# Mutating an antibody Fv against copper-exporting P-type ATPase A

Target sequence, from gammaproteobacterial copper-exporting P-type ATPase A: MATIQLALLGLTCGGCVKKVKEALEQVNGVETVLVELDSAEINGTASTEDLIEAIETAGFEAQIK

Starting Fv, numbered sequentially along each chain: VH: EVHLVESGGALVKPGGSLKLSCAASGFTLSKYPMSWVRQTPDKRLEWVATIFGGDDDIYYPDSVKGQFTISRDNAKNTLYLQMSSLKSEDTAMYYCSIAITPAMKYWGQGTSVTVSS VL: DVLMTQTPLSLPVSLGDQASISCKSSQSLVDEDGNKFLEWYLQKPGQSPKLLVYKVSERVSGVPDRFSGSGSGTDFTLKISRVEAEDLGTYYCFQGKYDPFAFGGGTKLEIK

Co-folded model of the target and the binder:
């Protein structure tokens, strides 16, 4: 169980926030997700690498905080 | 340095077509939302298209849906707006814009489209 | 569609005055997680619009602190505590929460 904090790039709208949240919730090991326009906080056992890949596949960019 | 340059604006007759370009430098176009926004002669701003990065989600307001097509060419780092069936109300300065973060949003200088008989 | 109503349409001022510009939306621009989708732009004569304020109240780097954005829900204000010549132009609010995204009609800040 870990808390991972990511900086987000390319989110501008309500639909962007929902899309990123949905992408992160689909990753194995994710328990809770909070997505804001410029950051995300994820709790669970998912790796940082898997979380970033999910965000990038959804069309956005993420970096470790 | 993020830099956007629009081109392709012209005087066209009603019913005509035009393709606008927005050449981008200083960033990779395919990762960030890019938009076309127009400013009519009365100075009102109207959003007319957005393309999101990654999976090419595309949105239009009903006012131009089916009339305008946004696209991009990642090899040329260029955004396009294909406009068809142009009407006088489409007369405007057309800007492209990019949003990298909520705080980092950039616009080009605009390209002028006039639709007149 | 979300309606964005700006008042006044024209705001004549003397340099050094306070200025206050209103933007009202027909739907809330704050989501259930507290994200805020209201922005303010300034378009100076002959230029493209530039972002001044995002998330209702956050100034872009380099924007002077005499600019202050406030509000929540549907009622938003941009205040300029001491107007300078470089502040003249047209101010637009913008909502990015709902498709279609929309600008307010603009407020022209000008010398009386």
């Amino acid at each position: 169980m870990a808390t991972i904090q990511l900086a987000l790039l390319g989110l501008t709208c309500g639909g962007c926030v929902k899309k990123v949240k949905e992408a992160l919730e689909q990753v194995n090991g994710v328990e809770t997700v909070l997505v804001e326009l410029d950051s995300a906080e994820i709790n669970g056992t998912a790796s940082t690498e898997d979380l970033i890949e999910a965000i990038e596949t959804a069309g956005f960019e993420a970096q470790i905080k | 340095e993020v830099h956007l340059v629009e081109s392709g604006g012209a005087l066209v007759k009603p019913g005509g077509s035009l393709k606008l370009s927005c050449a981008a430098s200083g960033f990779t176009l395919s990762k960030y939302p890019m938009s076309w926004v127009r400013q009519t002669p009365d100075k009102r701003l109207e959003w007319v298209a957005t393309i999101f990065g990654g999976d090419d989600d595309i949105y239009y307001p009903d006012s131009v849906k089916g009339q305008f097509t946004i696209s991009r060419d990642n090899a040329k780092n260029t955004l396009y707006l294909q406009m068809s069936s142009l009407k006088s109300e489409d007369t405007a300065m057309y800007y492209c814009s990019i949003a990298i973060t909520p705080a980092m949003k950039y616009w080009g200088q605009g390209t002028s489209v006039t639709v007149s008989s | 569609d979300v309606l964005m109503t700006q008042t006044p349409l024209s705001l004549p001022v003397s340099l050094g005055d306070q200025a206050s510009i209103s933007c009202k939306s027909s739907q809330s621009l704050v989501d259930e997680d507290g994200n805020k989708f209201l922005e303010w732009y300034l378009q100076k004569p002959g230029q493209s619009p530039k972002l001044l304020v995002y998330k209702v109240s956050e100034r872009v780097s380099g924007v002077p602190d005499r600019f202050s954005g406030s509000g929540s829900g549907t009622d938003f204000t941009l205040k300029i505590s001491r107007v300078e010549a470089e502040d003249l132009g047209t101010y637009y609010c913008f909502q990015g929460k709902y498709d279609p995204f929309a600008f307010g009609g603009g407020t022209k800040l000008e010398i009386k």

Every binding outcome here was predicted from computed structures of the complex, and none was measured.

## Tyrosine in place of heavy-chain Phe52, asparagine in place of light-chain Gly96

Together, these mutations appeared beneficial to predicted binding. Phe52 had packed against target Cys13, Cys16 and Phe60; tyrosine kept the cysteines and traded Phe60 for Gly15 and Lys19. Asn96 preserved a backbone hydrogen bond to target Gly14, added one to the Thr12 backbone and packed against Cys13.

These gains apparently outweighed a lost hydrogen bond between heavy-chain Tyr32 and target Glu61, though neither mutation could be credited alone. This variant became the working design.

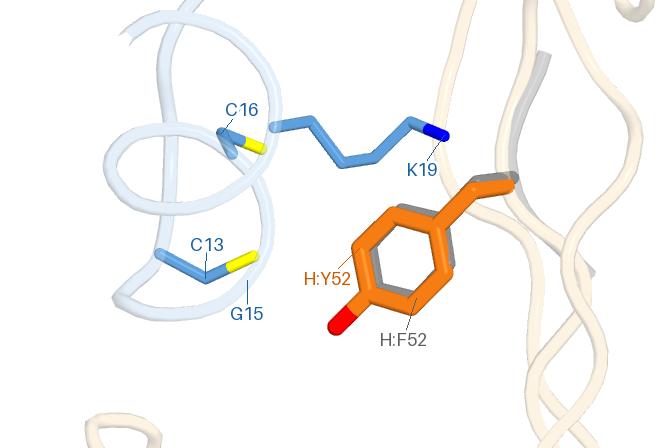
Tyrosine (orange) in place of heavy-chain Phe52 (gray, overlaid on the new pose), with target Cys13, Gly15, Cys16 and Lys19 (blue). Dashes in these pictures mark polar contacts in a single prediction; only those that persist from model to model count as bonds in the text.

## Glutamate in place of heavy-chain Asp57, asparagine in place of light-chain Phe37

Modeling suggested that these mutations would severely compromise binding, and both were dropped. Asp57 had formed a salt bridge with target Lys19, while Phe37 had covered target Cys13, Gly14 and Leu37. The variant could not be placed reliably, perhaps because the ring was gone, although the longer acid may have contributed.

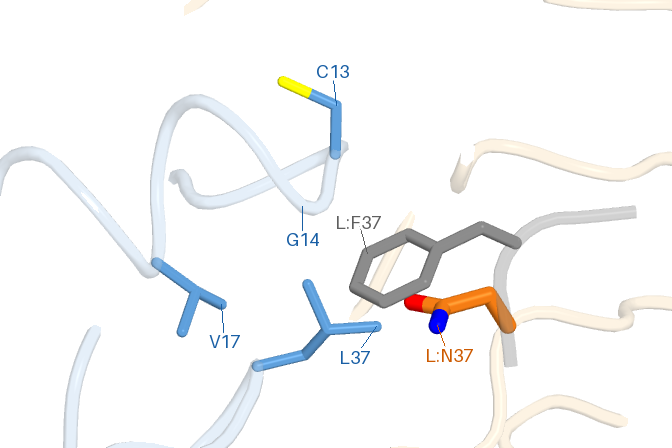
Asparagine in place of light-chain Phe37, with target Cys13, Gly14, Val17 and Leu37.

## Proline in place of heavy-chain Gly53

With proline here, predicted binding was enhanced. Glycine had only grazed target Lys19 and Ala58, whereas proline rested against Gly59 and Phe60, plausibly adding nonpolar contact while stiffening the loop. Light-chain Asp33 gained a hydrogen bond to the target's Val35 backbone, and light-chain Phe37 lost contact with target Leu37. Proline joined the working design.

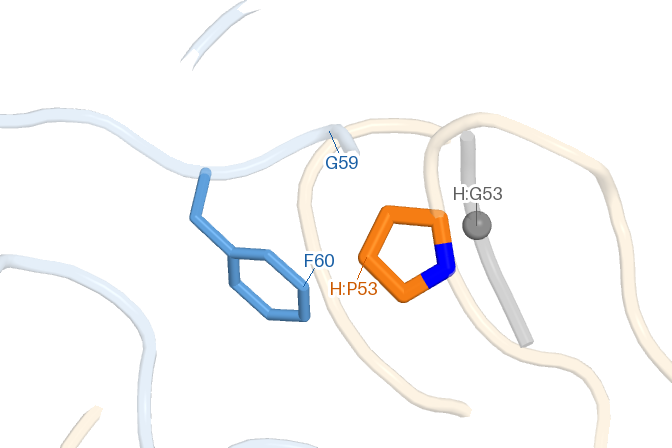
Proline in place of heavy-chain Gly53, with target Gly59 and Phe60.

## Glycine in place of heavy-chain Ala103

Engineering in this glycine was predicted to give the target a far looser partner, so alanine stayed. The contacts offered no explanation: Ala103 had made no steady ones, and the variant had no dependable pose. Glycine's flexibility may have unsettled the CDR-H3 loop.

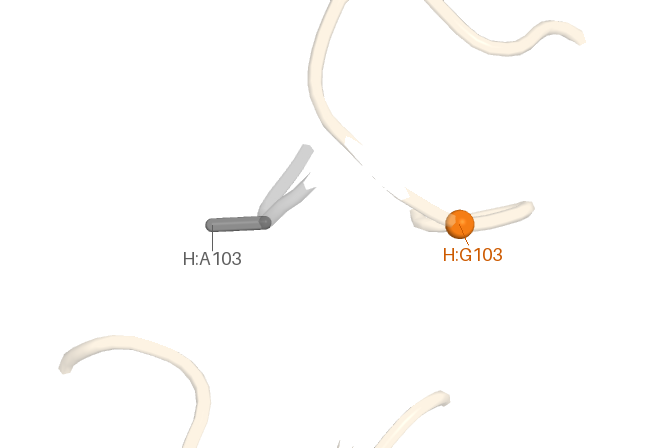
Glycine in place of heavy-chain Ala103, overlaid on the earlier pose, with no target residue nearby.

## Tyrosine in place of light-chain Asp33

Computed affinity following this mutation stayed near that of the working design. Aspartate had formed a salt bridge with target Lys21, touched Leu34 and hydrogen-bonded to the Val35 backbone. Tyrosine instead packed against all three and Val17, so broader packing seemed to offset the lost polar bonds. Aspartate was retained.

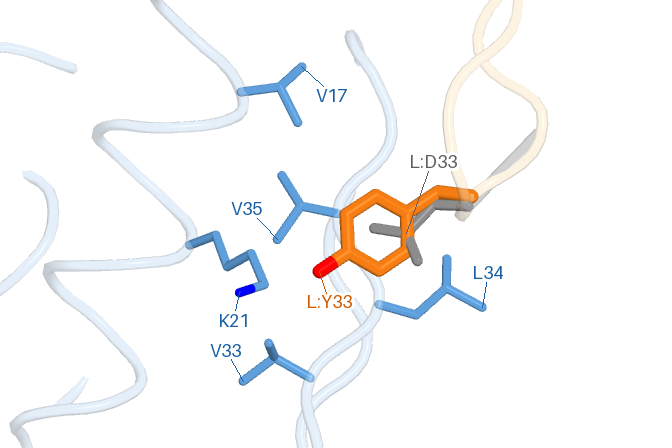
Tyrosine in place of light-chain Asp33, with target Val17, Lys21, Leu34 and Val35.

## Threonine in place of heavy-chain Asp55

Threonine here appeared inconsequential for predicted binding and was not adopted. It gave up a salt bridge to target Lys19 and made no lasting contact in return. The bridge may have been dispensable because heavy-chain Tyr52 and Asp57 also reached that lysine.

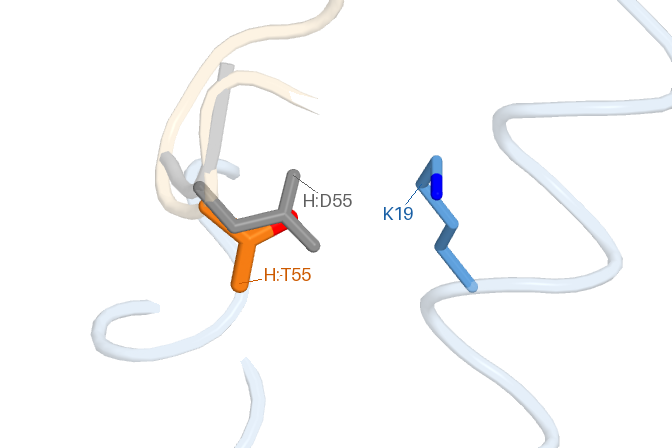
Threonine in place of heavy-chain Asp55, with target Lys19.

## Threonine in place of light-chain Phe37

If this mutation were made, the prediction indicated, binding would be badly compromised. The phenyl ring had lain against target Cys13 and Gly14, and with threonine no convincing complex emerged. Like asparagine earlier, this smaller, more polar residue probably could not cover the same surface. Phenylalanine stayed.

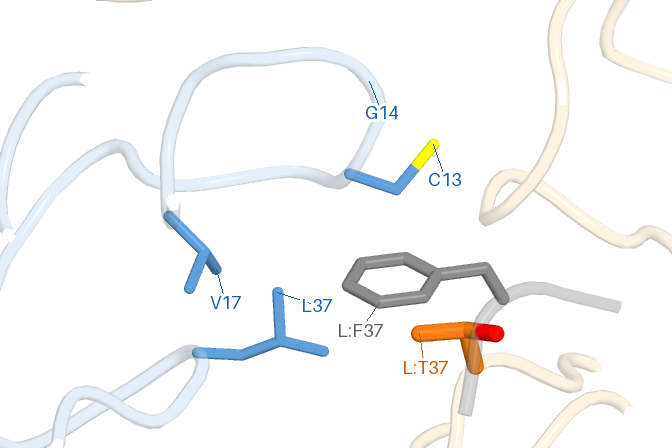
Threonine in place of light-chain Phe37, with target Cys13, Gly14, Val17 and Leu37.

## Tyrosine in place of heavy-chain Pro102

With this tyrosine introduced, modeled binding was sharply reduced, and proline was kept. Proline had packed against target Leu37, while the variant's placement was uncertain. Tyrosine may have been too bulky, or the loop may have depended on proline's constrained backbone.

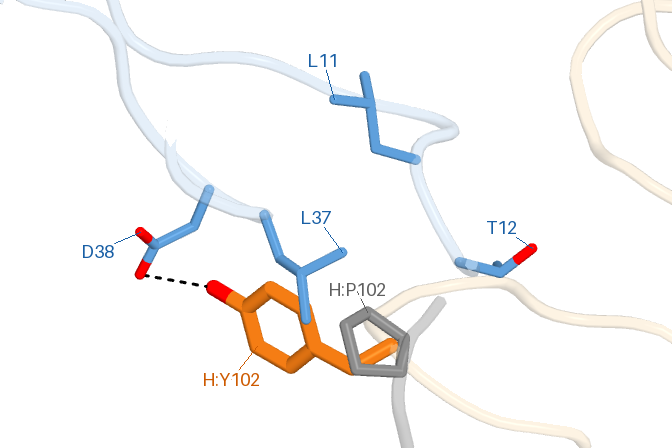
Tyrosine in place of heavy-chain Pro102, with target Leu11, Thr12, Leu37 and Asp38.

## Isoleucine in place of light-chain Asp33

Isoleucine here was predicted to make the Fv a looser partner and was set aside. It packed against target Leu34 and Val35 but lost aspartate's hydrogen bond and its salt bridge to Lys21. Light-chain Glu32 also lost its bridge to that lysine, although light-chain Phe37 regained target Leu37. Since the tolerated tyrosine had still touched Lys21, engaging the lysine seemed more important than carrying a charge.

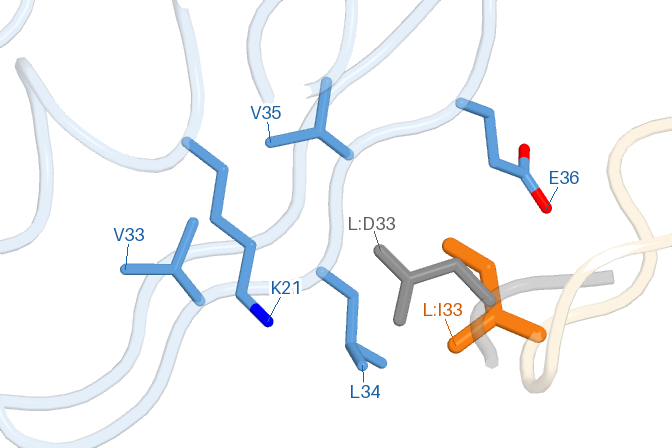
Isoleucine in place of light-chain Asp33, with target Lys21, Leu34 and Val35.

## Histidine in place of heavy-chain Tyr52

Relative to the working design, predicted affinity decreased with histidine. Tyrosine had spanned target Cys13, Gly15, Cys16 and Lys19, but histidine merely brushed Thr12 and Cys16, and heavy-chain Asp57 stopped packing against target Lys19. The smaller, more polar ring presumably filled this site less well, so tyrosine remained.

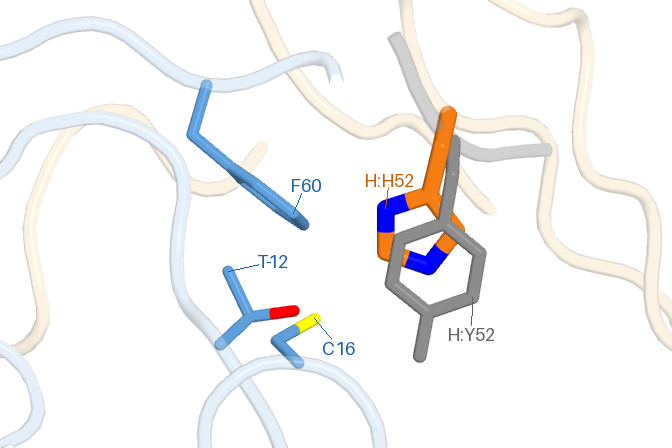
Histidine in place of heavy-chain Tyr52 (overlaid on the new pose), with target Thr12, Cys16 and Phe60.

## Aspartate in place of light-chain Asn96

Aspartate appeared highly detrimental to predicted binding and was discarded. Asparagine had hydrogen-bonded to the target backbone at Thr12 and Gly14 and touched Cys13; the variant found no reliable pose. Although similar in size, aspartate lacks the amide's hydrogen-bond donor and may have buried an unpaired charge.

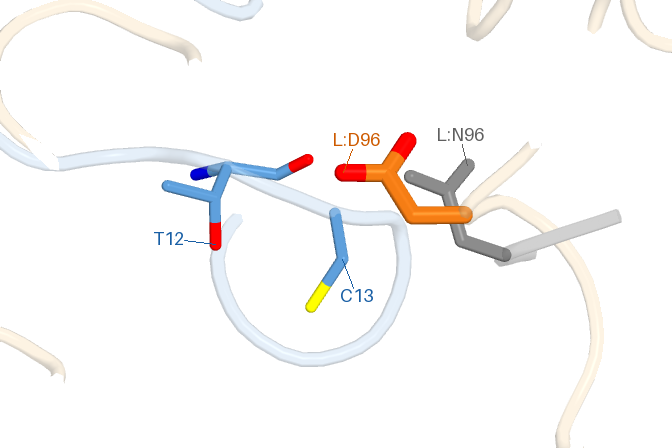
Aspartate in place of light-chain Asn96, with target Thr12 and Cys13.

## Histidine in place of heavy-chain Gly54, leucine in place of heavy-chain Pro102

Making both mutations was predicted to impair binding greatly, and neither was kept. Gly54 had skimmed target Ala58 and Gly59, and Pro102 had met target Leu37, but the new complex was too uncertain to interpret. Losing proline was a plausible cause given the earlier tyrosine variant, though histidine's effect could not be separated.

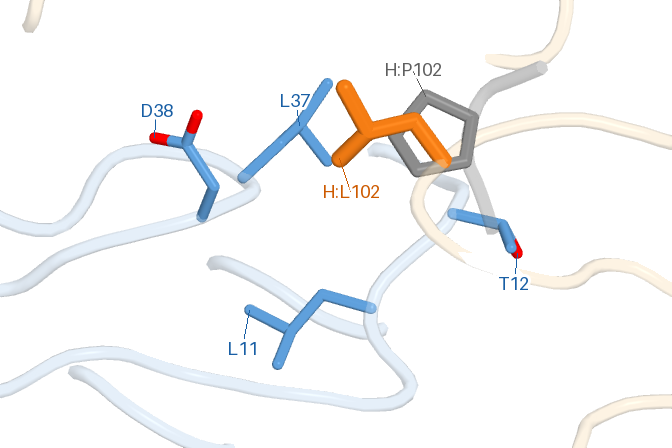
Leucine in place of heavy-chain Pro102, with target Leu11, Thr12, Leu37 and Asp38.

## Leucine in place of heavy-chain Pro33

With leucine here, computed binding was enhanced, and the variant became the working design. Proline had lightly touched target Gly10, Thr12 and Cys16, and leucine's contacts with Thr12, Cys13 and Cys16 were also faint, explaining little. Light-chain Phe37 regained its packing against target Leu37, suggesting an indirect adjustment of the fit.

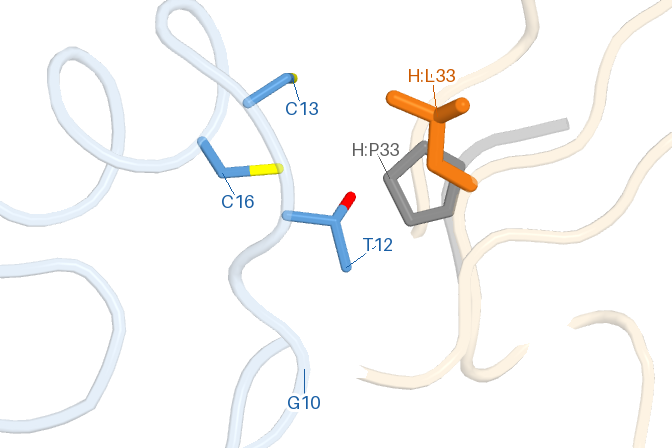
Leucine in place of heavy-chain Pro33, with target Gly10, Thr12, Cys13 and Cys16.

## Tryptophan in place of heavy-chain Gly54, leucine in place of heavy-chain Thr101

The target was predicted to find this variant a much looser partner, so the working design stood. Unlike glycine, tryptophan packed against target Gly15, Cys16, Lys19 and Phe60, but heavy-chain Tyr52 lost its hold on Gly15 and Lys19. Leu101 only grazed target Leu9, Gly10 and Thr12, much as threonine had grazed Thr12. The rings may have competed for one surface, though leucine could also have been responsible.

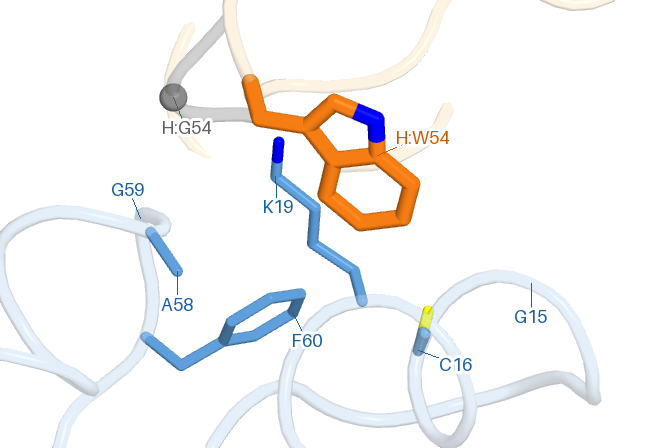
Tryptophan in place of heavy-chain Gly54, with target Gly15, Cys16, Lys19 and Phe60.

## Lysine in place of heavy-chain Met104

Predicted affinity was essentially maintained following this mutation. Neither side chain touched the target consistently, which may explain why a charge was tolerated. Methionine was retained.

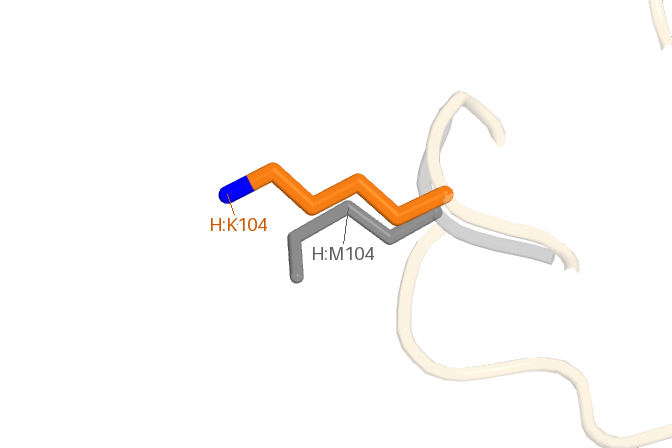
Lysine in place of heavy-chain Met104, with no target residue nearby.

## The final design and what the target wants

The best design carried heavy-chain Leu33, Tyr52 and Pro53 with light-chain Asn96. Its interface was modeled confidently, and its predicted binding was far better than at the start.

Final sequence: VH: EVHLVESGGALVKPGGSLKLSCAASGFTLSKYLMSWVRQTPDKRLEWVATIYPGDDDIYYPDSVKGQFTISRDNAKNTLYLQMSSLKSEDTAMYYCSIAITPAMKYWGQGTSVTVSS VL: DVLMTQTPLSLPVSLGDQASISCKSSQSLVDEDGNKFLEWYLQKPGQSPKLLVYKVSERVSGVPDRFSGSGSGTDFTLKISRVEAEDLGTYYCFQNKYDPFAFGGGTKLEIK

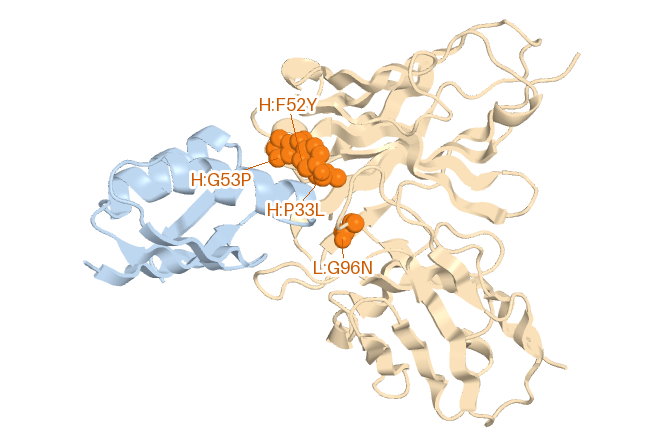
The final complex, with the target pale blue, the binder pale orange and the mutated side chains as orange spheres.

The predictions favored enclosing the target's Thr12-to-Cys16 stretch with large aromatic rings at heavy-chain 52 and light-chain 37, and a neutral hydrogen-bond donor at light-chain 96. They also favored heavy-chain prolines at 53 and 102, against target Phe60 and Leu37 respectively, and leucine at heavy-chain 33.

Acidic residues met target Lys19 and Lys21, but with some latitude: heavy-chain Asp55 was replaceable, and light-chain 33 accepted aspartate or tyrosine, both of which reached Lys21.

The predictions argued against shrinking the central aromatics, placing an acid at light-chain 96 or isoleucine at light-chain 33, and putting bulk at heavy-chain 102 or glycine at heavy-chain 103. Large residues at heavy-chain 54 also looked risky, though they were tried only alongside other mutations.